# Side-chain edits in a minibinder for LivF

The target is the branched-chain amino acid transport ATP-binding protein LivF from Micrococcales.

Target sequence: MLEVKNVSAYYGDAQALEDVSLTLPDTGITAFLGPNAAGKTTTLKVISGLIRPASGSVWFEGEDITRLTPMKRVDLGIVQVPEGRKLFGSRTVEDNLLLGGYTSRKDGKTKERLDYVYECFPRLLERRTQEAGLLSGGEQQMVAIGRGLMARPKVLMIDEMSLGLAPVVVEQMFELIGSIATSDMSVLLVEQHVQNALEVANVGTVIEGGQTRLTGTAEELLASDVVRESYFGG

Starting binder: MFGEDNSPRLKAYYIAYLYSDYEVFDGVLGNIPKYEKLAKKIAEKLLEYIKNLDDDDVDGDKVFEILDEFR

Predicted structure:
């Protein structure tokens, strides 16, 4: 179980998060929802150790991890799939995937994990020797997610995977996430597409203005008049 | 890739990836293949810093400082 407990955080003097709390169960999909600039990415950076909170704490499996380095958090199985994919575009698909497995490279199971990623994303297998930067946006997003899977995640945090993708591709990506989240891992989906995210999520948390606003089951959030008016347009 | 699983070059690429900020990498390492030469230079600078360090000794502020040289 991953817990963000009353976290406040700043970029210089500008407060980005104010008393944010978030709980991820051991398995299943949690939606983390809000408008652009609500603090979603900042919260992920706090969880990943890239931003130190000014107050509050981050806990994983009953231990305070707030001061652990990003690489130590990946060793624990806390893995982020960043917004914007951040591929090494002149490297092959397979090279980018293998890079994601860096922290677990010595366990003798790299090939097994790579085979699993290709099972999840058969199109990547077909293109495994192609330069990643020449792929479509949807295929590049598959590489970014597959790279995350190579790190043996217990928690996989996906930051706005639908950004810049056509609607049919977005729908396909959410279906893929729904299928892979039936494994022994917890998935955090950070999204602006509330309906698509809540169709695959078990629970959700809404953030706005750098603050936690609402937490509930996907059913409760879809029924909420506030969520429907604010994020569905009416 | 760089070959061996203990390769300092592979470690440098991984650290560049792990500490990447969207703004730093969107134009340099993201989906734009023409920046491969620059990405390699970034990895080589990180390699110089980390080659004799244990993973736990890597200073995230120093990593960000190195990456900022290429903004």
């Amino acid at each position: 179980m991953l817990e963000v407990k009353n976290v406040s955080a700043y970029y210089g003097d500008a407060q980005a998060l104010e008393d944010v709390s978030l709980t991820l169960p051991d398995t299943g999909i949690t939606a983390f929802l809000g408008p652009n600039a609500a603090g979603k990415t900042t919260t992920l950076k706090v969880i990943s150790g890239l931003i130190r909170p000014a107050s509050g704490s981050v806990w994983f499996e009953g231990e305070d991890i707030t001061r652990l380095t990003p690489m130590k958090r990946v060793d624990l199985g806390i893995v982020q799939v960043p917004e914007g994919r951040k591929l090494f575009g002149s490297r092959t698909v397979e090279d980018n995937l293998l890079l994601g497995g860096y922290t677990s490279r010595k366990d003798g199971k790299t090939k097994e994990r790579l085979d699993y990623v290709y099972e999840c994303f058969p199109r990547l297998l077909e293109r495994r020797t192609q330069e990643a930067g020449l792929l479509s946006g949807g295929e590049q997003q598959m590489v970014a997610i597959g790279r995350g899977l190579m790190a043996r995640p217990k928690v996989l945090m996906i930051d706005e995977m639908s950004l810049g993708l056509a609607p049919v591709v977005v729908e396909q990506m959410f279906e893929l996430i729904g299928s892979i989240a039936t494994s022994d891992m917890s998935v955090l989906l950070v999204e602006q597409h509330v309906q698509n995210a809540l169709e695959v999520a078990n629970v959700g948390t809404v953030i706005e203005g750098g603050q936690t606003r609402l937490t509930g089951t996907a059913e409760e959030l879809l029924a909420s008049d506030v969520v429907r008016e604010s994020y569905f347009g009416g | 890739m760089f070959g061996e699983d203990n390769s300092p070059r592979l470690k440098a690429y991984y650290i560049a990836y792990l500490y990447s900020d969207y703004e730093v990498f969107d134009g340099v390492l993201g989906n734009i293949p023409k920046y491969e030469k620059l990405a390699k230079k970034i990895a080589e600078k990180l390699l110089e810093y980390i080659k004799n360090l244990d993973d736990d000794d890597v200073d995230g502020d120093k990593v960000f400082e190195i990456l900022d040289e290429f903004r």

All structures and changes in binding described here are computed predictions, not laboratory measurements.

## 1. N6S and Y14L

If N6S and Y14L are introduced into the binder, binding is predicted to weaken. In the starting design, loop residue Asn6 hydrogen-bonds to target Lys106, while Tyr14, on helix 1, lies against target Met71, Leu99, Tyr102 and Thr103. Both replacements are shorter and may fall short of these partners, but the variant cannot be placed reliably and the two effects cannot be separated. Neither edit is kept.

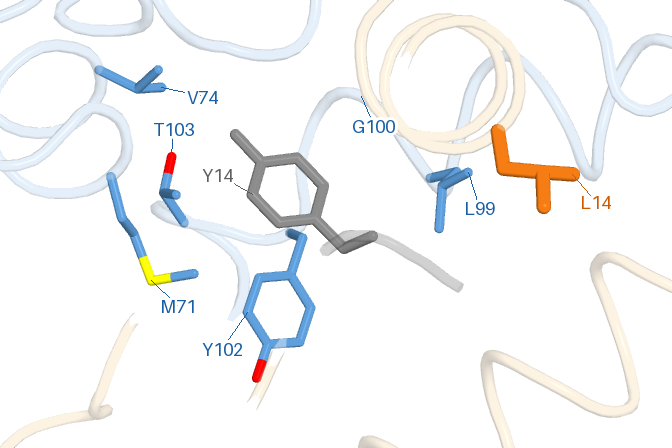
Y14L laid onto the earlier pose near target Met71, Leu99, Tyr102 and Thr103, with the old side chain gray, the new one orange and target residues blue. In every panel, a dashed line is a polar contact in that particular model; the text counts only contacts that most of the models share.

## 2. L10F and I32M

The L10F/I32M variant is predicted to bind better than the starting design. On helix 1, Leu10 touches only target Tyr102, whereas phenylalanine also reaches Leu98, Leu99 and Arg105. Binder Asp55 gains a hydrogen bond to target Tyr102 and a salt bridge with Arg105. Position 32, on helix 2, has no lasting contact before or after, so the broader ring is the likelier cause, though it is not tested alone. Both edits are carried forward.

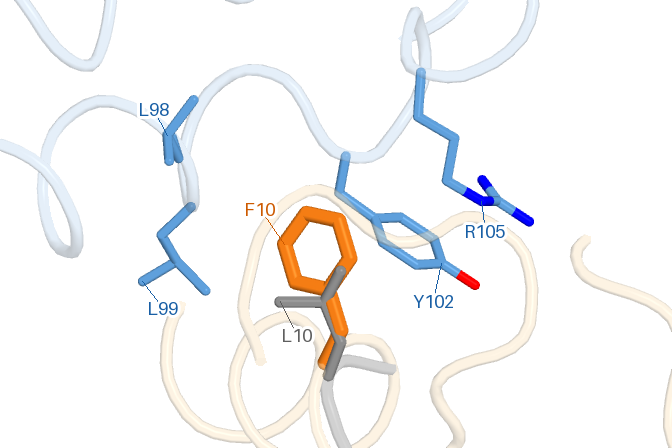
L10F beside target Leu98, Leu99, Tyr102 and Arg105.

## 3. F25W

By the model's reckoning, the F25W variant is about as good a binder as the best design so far. Phe25, in a binder loop, touches target Lys86, Leu87 and Phe88, while tryptophan retains only Phe88. The other contacts may matter little, or the larger ring may compensate for them. Phe25 stays.

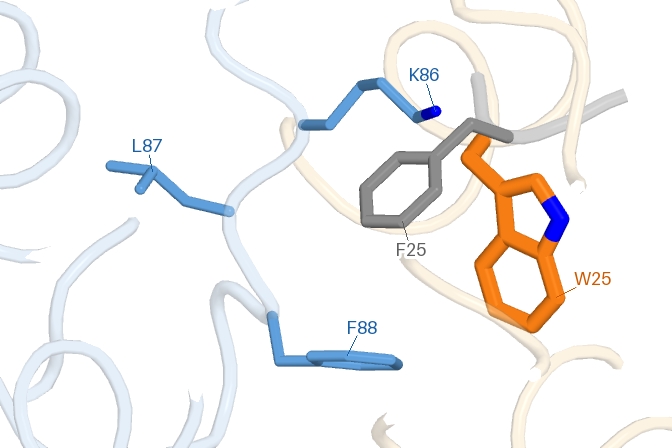
F25W beside target Lys86, Leu87 and Phe88.

## 4. D5M and E36S

With D5M and E36S introduced, binding is expected to improve. The binder's loop residue Asp5 rests against target Lys106, but methionine lies along Leu98, Gly101, Arg105 and Thr110. A flexible, nonpolar chain plausibly suits this partly hydrophobic surface better than a short carboxylate. Nearby, binder Phe2 gains contact with target Phe88, although binder Phe10 gives up target Leu98 and Arg105.

On helix 2, Glu36 only grazes target Ser90, and serine has no regular partner in this design. The contacts point to D5M without isolating it, and both edits are kept.

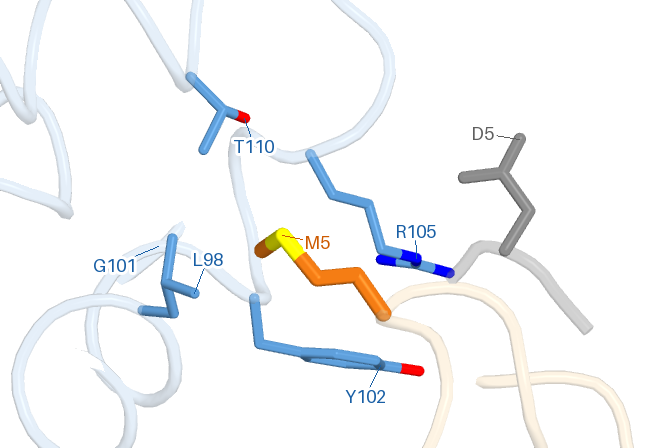
D5M, with the old binder laid onto the new pose, near target Leu98, Gly101, Arg105 and Thr110.

## 5. M5S and Y13I

The M5S/Y13I variant binds far worse in the prediction. Serine is probably too small to cover the surface under binder Met5, and isoleucine removes the helix 1 ring that Tyr13 sets against target Phe88. Either loss could matter, and no dependable structure emerges to distinguish them. Both edits are dropped.

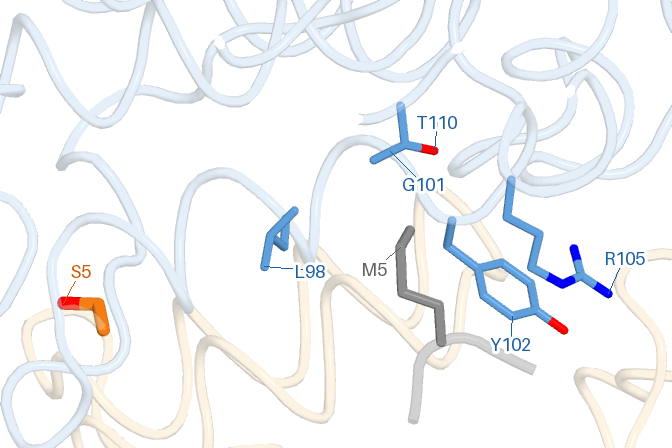
M5S laid onto the earlier pose near target Leu98, Gly101, Arg105 and Thr110.

## 6. F10D and N31D

As modelled, the F10D/N31D variant is a much weaker binder than the best design so far. Binder Phe10 covers target Leu99 and Tyr102, whereas loop residue Asn31 has no persistent contact. The new arrangement is uncertain, but aspartate at position 10 would presumably sacrifice packing and put a charge where shedding water is costly. Neither edit is retained.

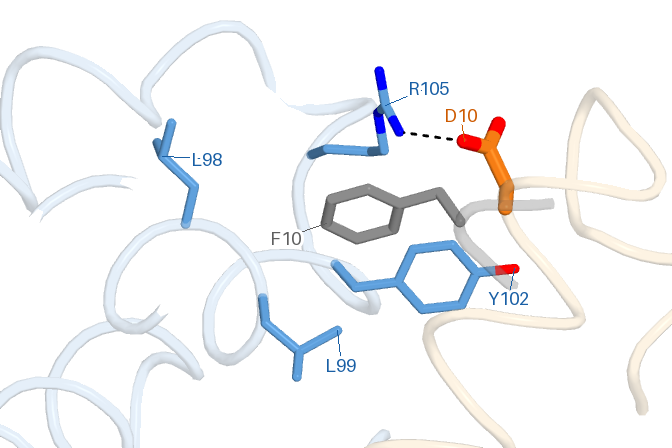
F10D beside target Leu98, Leu99, Tyr102 and Arg105.

## 7. Y14V and L18M

If Y14V and L18M are introduced into helix 1, predicted binding falls sharply. Valine keeps target Leu99 and Tyr102 but loses Met71 and Thr103. Binder Leu18 touches target Pro70, Met71 and Val74, and methionine trades Pro70 for Thr103 as the binder shifts. A small, branched side chain seems unable to span the surface that tyrosine bridges, although both edits may contribute. The design is set aside.

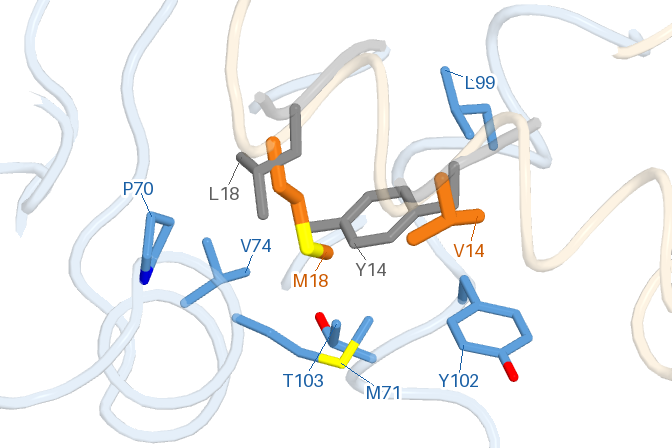
Y14V and L18M among target Pro70, Met71, Val74, Leu99, Tyr102 and Thr103.

## 8. K11P

The K11P variant is computed to bind far worse. Binder Lys11 leans on target Tyr102 from helix 1, and the variant has no trustworthy placement. Proline lacks the backbone amide hydrogen that a helix uses, so it probably disturbs the segment carrying binder Phe10 and Tyr14 as well as removing the lysine contact. Lys11 stays.

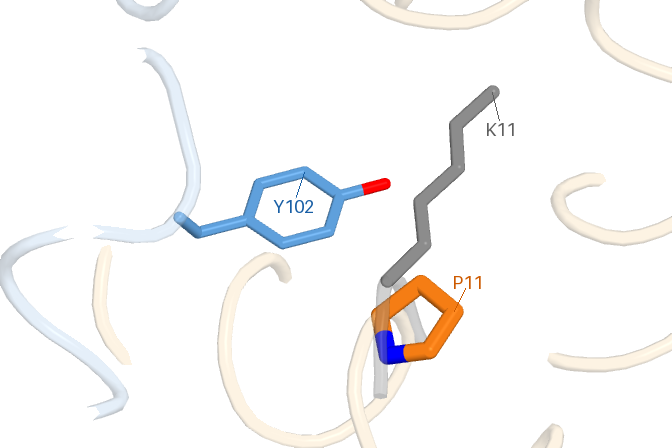
K11P beside target Tyr102.

## 9. F2L and N31D

By the model's reckoning, the F2L/N31D variant is a weaker binder than the best design so far. Phe2, in the binder's opening loop, sits among target Phe88, Arg91, Asp95 and Leu99; leucine holds none of them consistently. Binder Tyr17 also loses its hydrogen bonds to target Lys86 and Arg147. Position 31 remains without a stable partner, which suggests that the missing ring matters more, though the added charge is not tested alone. Both edits are discarded.

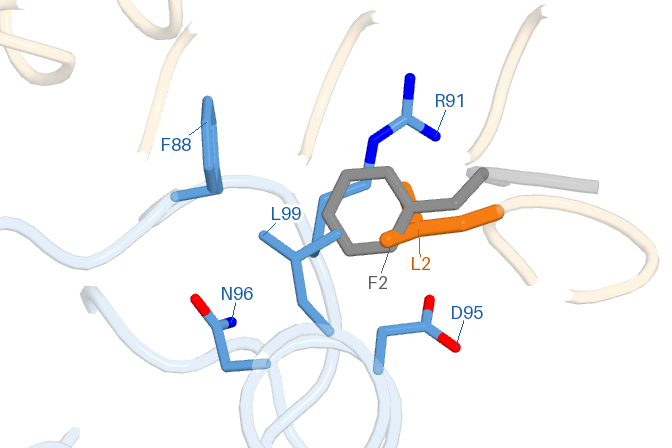
F2L near target Phe88, Arg91, Asp95 and Leu99.

## 10. F10N and Y14I

Introducing F10N and Y14I is expected to weaken binding greatly. The edits remove two helix 1 rings that share target Leu99 and Tyr102. The resulting complex is too uncertain to read, but the outcome fits the earlier designs in suggesting that this surface prefers broad aromatic side chains. Both rings are retained.

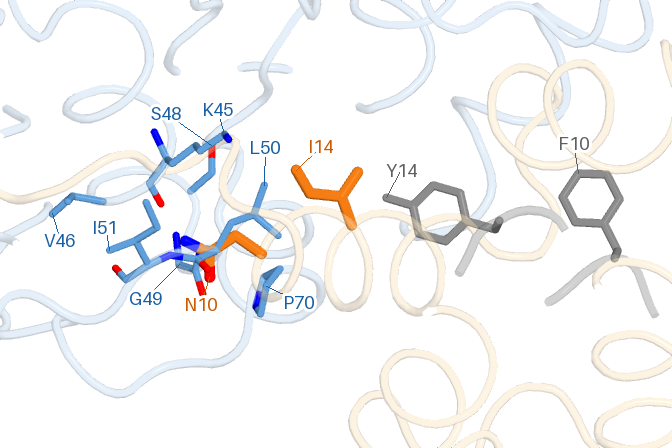
F10N and Y14I laid onto the earlier pose, with target Lys45, Leu50, Ile51 and Pro70 among the residues drawn.

## 11. L18M and S36H

The L18M/S36H variant is predicted to bind about as well as the best design so far. Binder Met18 keeps target Pro70 and Met71 but loses Val74, while His36, on helix 2, hydrogen-bonds to target Ser90. Small gains and losses may cancel. The tolerance of methionine here suggests that Y14V is the more damaging edit in design 7. Neither edit is adopted.

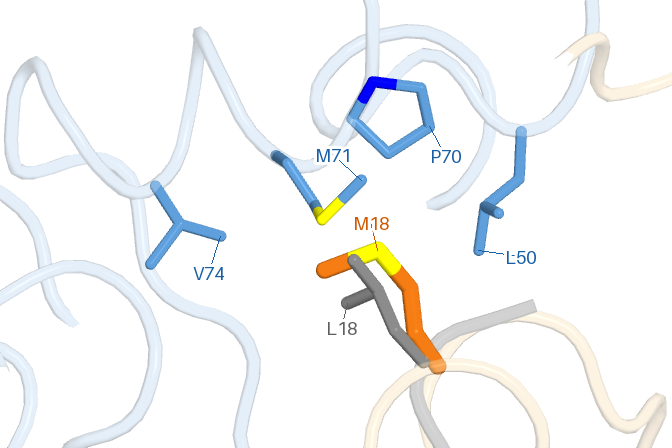
L18M near target Leu50, Pro70, Met71 and Val74.

## 12. L29K

As modelled, the L29K variant is a far stronger binder than the best design so far. Leu29, in a binder loop, touches target Phe88; lysine instead forms a salt bridge with target Glu83. The binder shifts, bringing its Met32 against target Leu87 and its Tyr35 against target Lys86 and Leu87, while its Leu18 and Phe25 lose some packing. The gain plausibly reflects both the charge pair and the closer engagement of helix 2. L29K is carried forward.

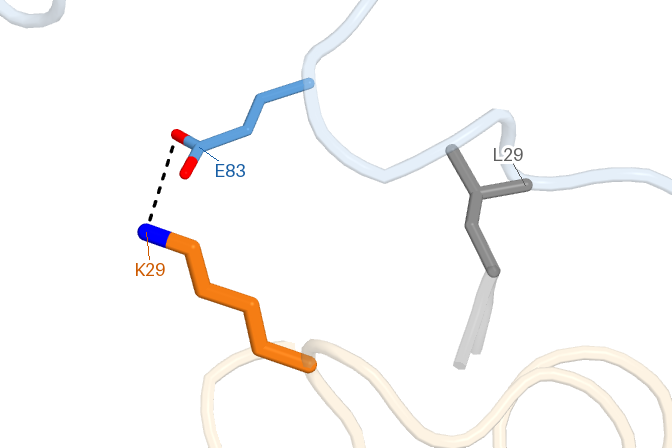
L29K, with the old binder laid onto the new pose, beside target Glu83.

## 13. F64Y

If F64Y is introduced, binding is predicted to weaken. Phe64, on helix 3, rests on target Leu50, whereas tyrosine hydrogen-bonds to that residue's backbone. Meanwhile, binder Met32 and Tyr35 lose their hold on the target's Lys86–Leu87 segment. The new bond apparently does not repay the lost packing, and Phe64 stays.

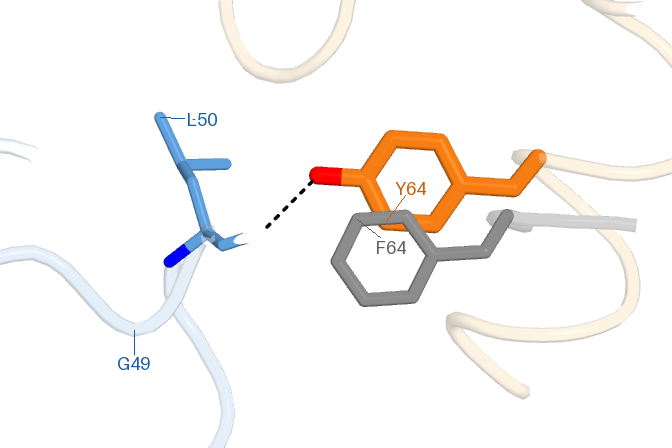
F64Y beside target Gly49 and Leu50.

## 14. Y35L

The Y35L variant is expected to bind much worse. Tyr35 extends from helix 2 to target Lys86 and Leu87, but leucine makes no lasting contact. This single edit ties the loss to position 35, probably because leucine lacks the reach and flat face of the ring. Tyr35 is retained.

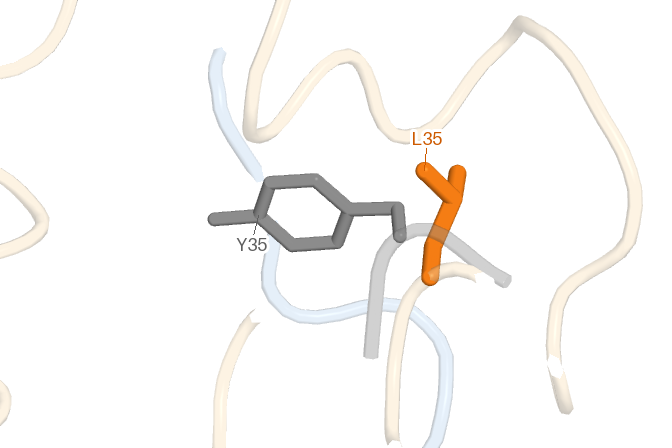
Y35L, with the old binder laid onto the new pose and no target residue close enough to draw.

## 15. F2S and A39F

By the model's reckoning, the F2S/A39F variant is a far weaker binder than the best design so far. Serine gives up the contacts of binder Phe2 with target Phe88, Arg91, Asp95 and Leu99. On helix 2, position 39 touches target Phe88 as either alanine or phenylalanine. The binder moves, and its Lys29 loses the salt bridge to target Glu83. A lost anchor, crowding by the added ring, or both could be responsible. Neither edit is kept.

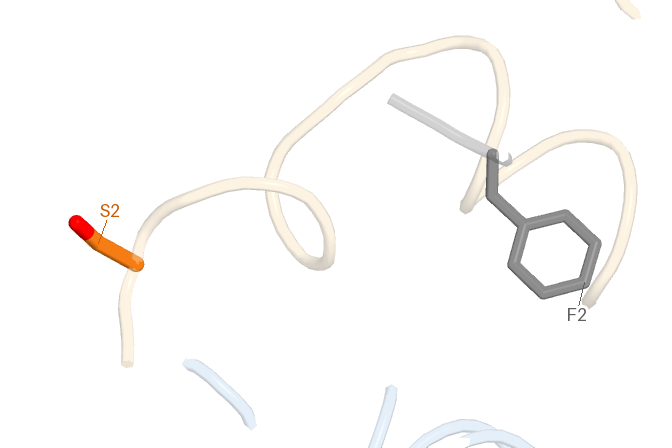
F2S, with the old binder laid onto the new pose and no target residue near enough to show.

## What the predictions favor

The best overall is design 12, which carries D5M, L10F, L29K, I32M and E36S and is predicted to bind far better than the starting design.

Final binder: MFGEMNSPRFKAYYIAYLYSDYEVFDGVKGNMPKYSKLAKKIAEKLLEYIKNLDDDDVDGDKVFEILDEFR

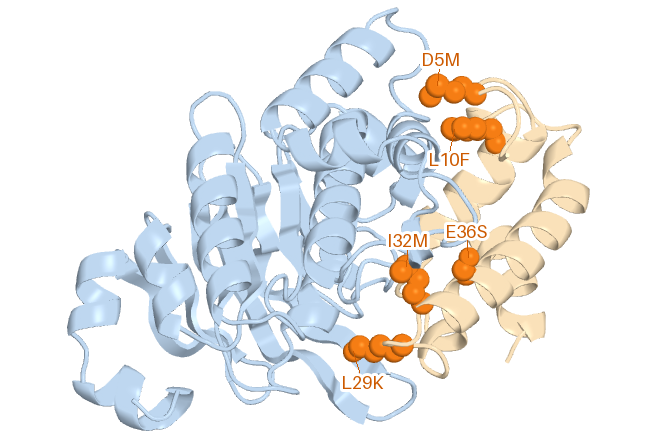
The final complex, with the target pale blue, the binder pale orange and side chains that differ from the start as orange spheres.

The predictions favor broad side chains over the target surface around Leu99 and Tyr102. The binder supplies aromatic Phe10 and Tyr14 from an unbroken helix 1, with Phe2 and nonpolar Met5 extending the coverage from the preceding loop. These preferences rest on paired edits and their contacts.

Single edits give more direct support to a positive charge at binder position 29 facing target Glu83, tyrosine at 35 against target Lys86 and Leu87, and phenylalanine at 64 on target Leu50. Binder positions 18 and 25 appear to tolerate similar hydrophobic replacements.

The predictions argue against proline within helix 1, against smaller side chains in place of the rings at positions 2, 10, 14 and 35, and against a hydroxyl at 64 that gains a hydrogen bond at the expense of packing.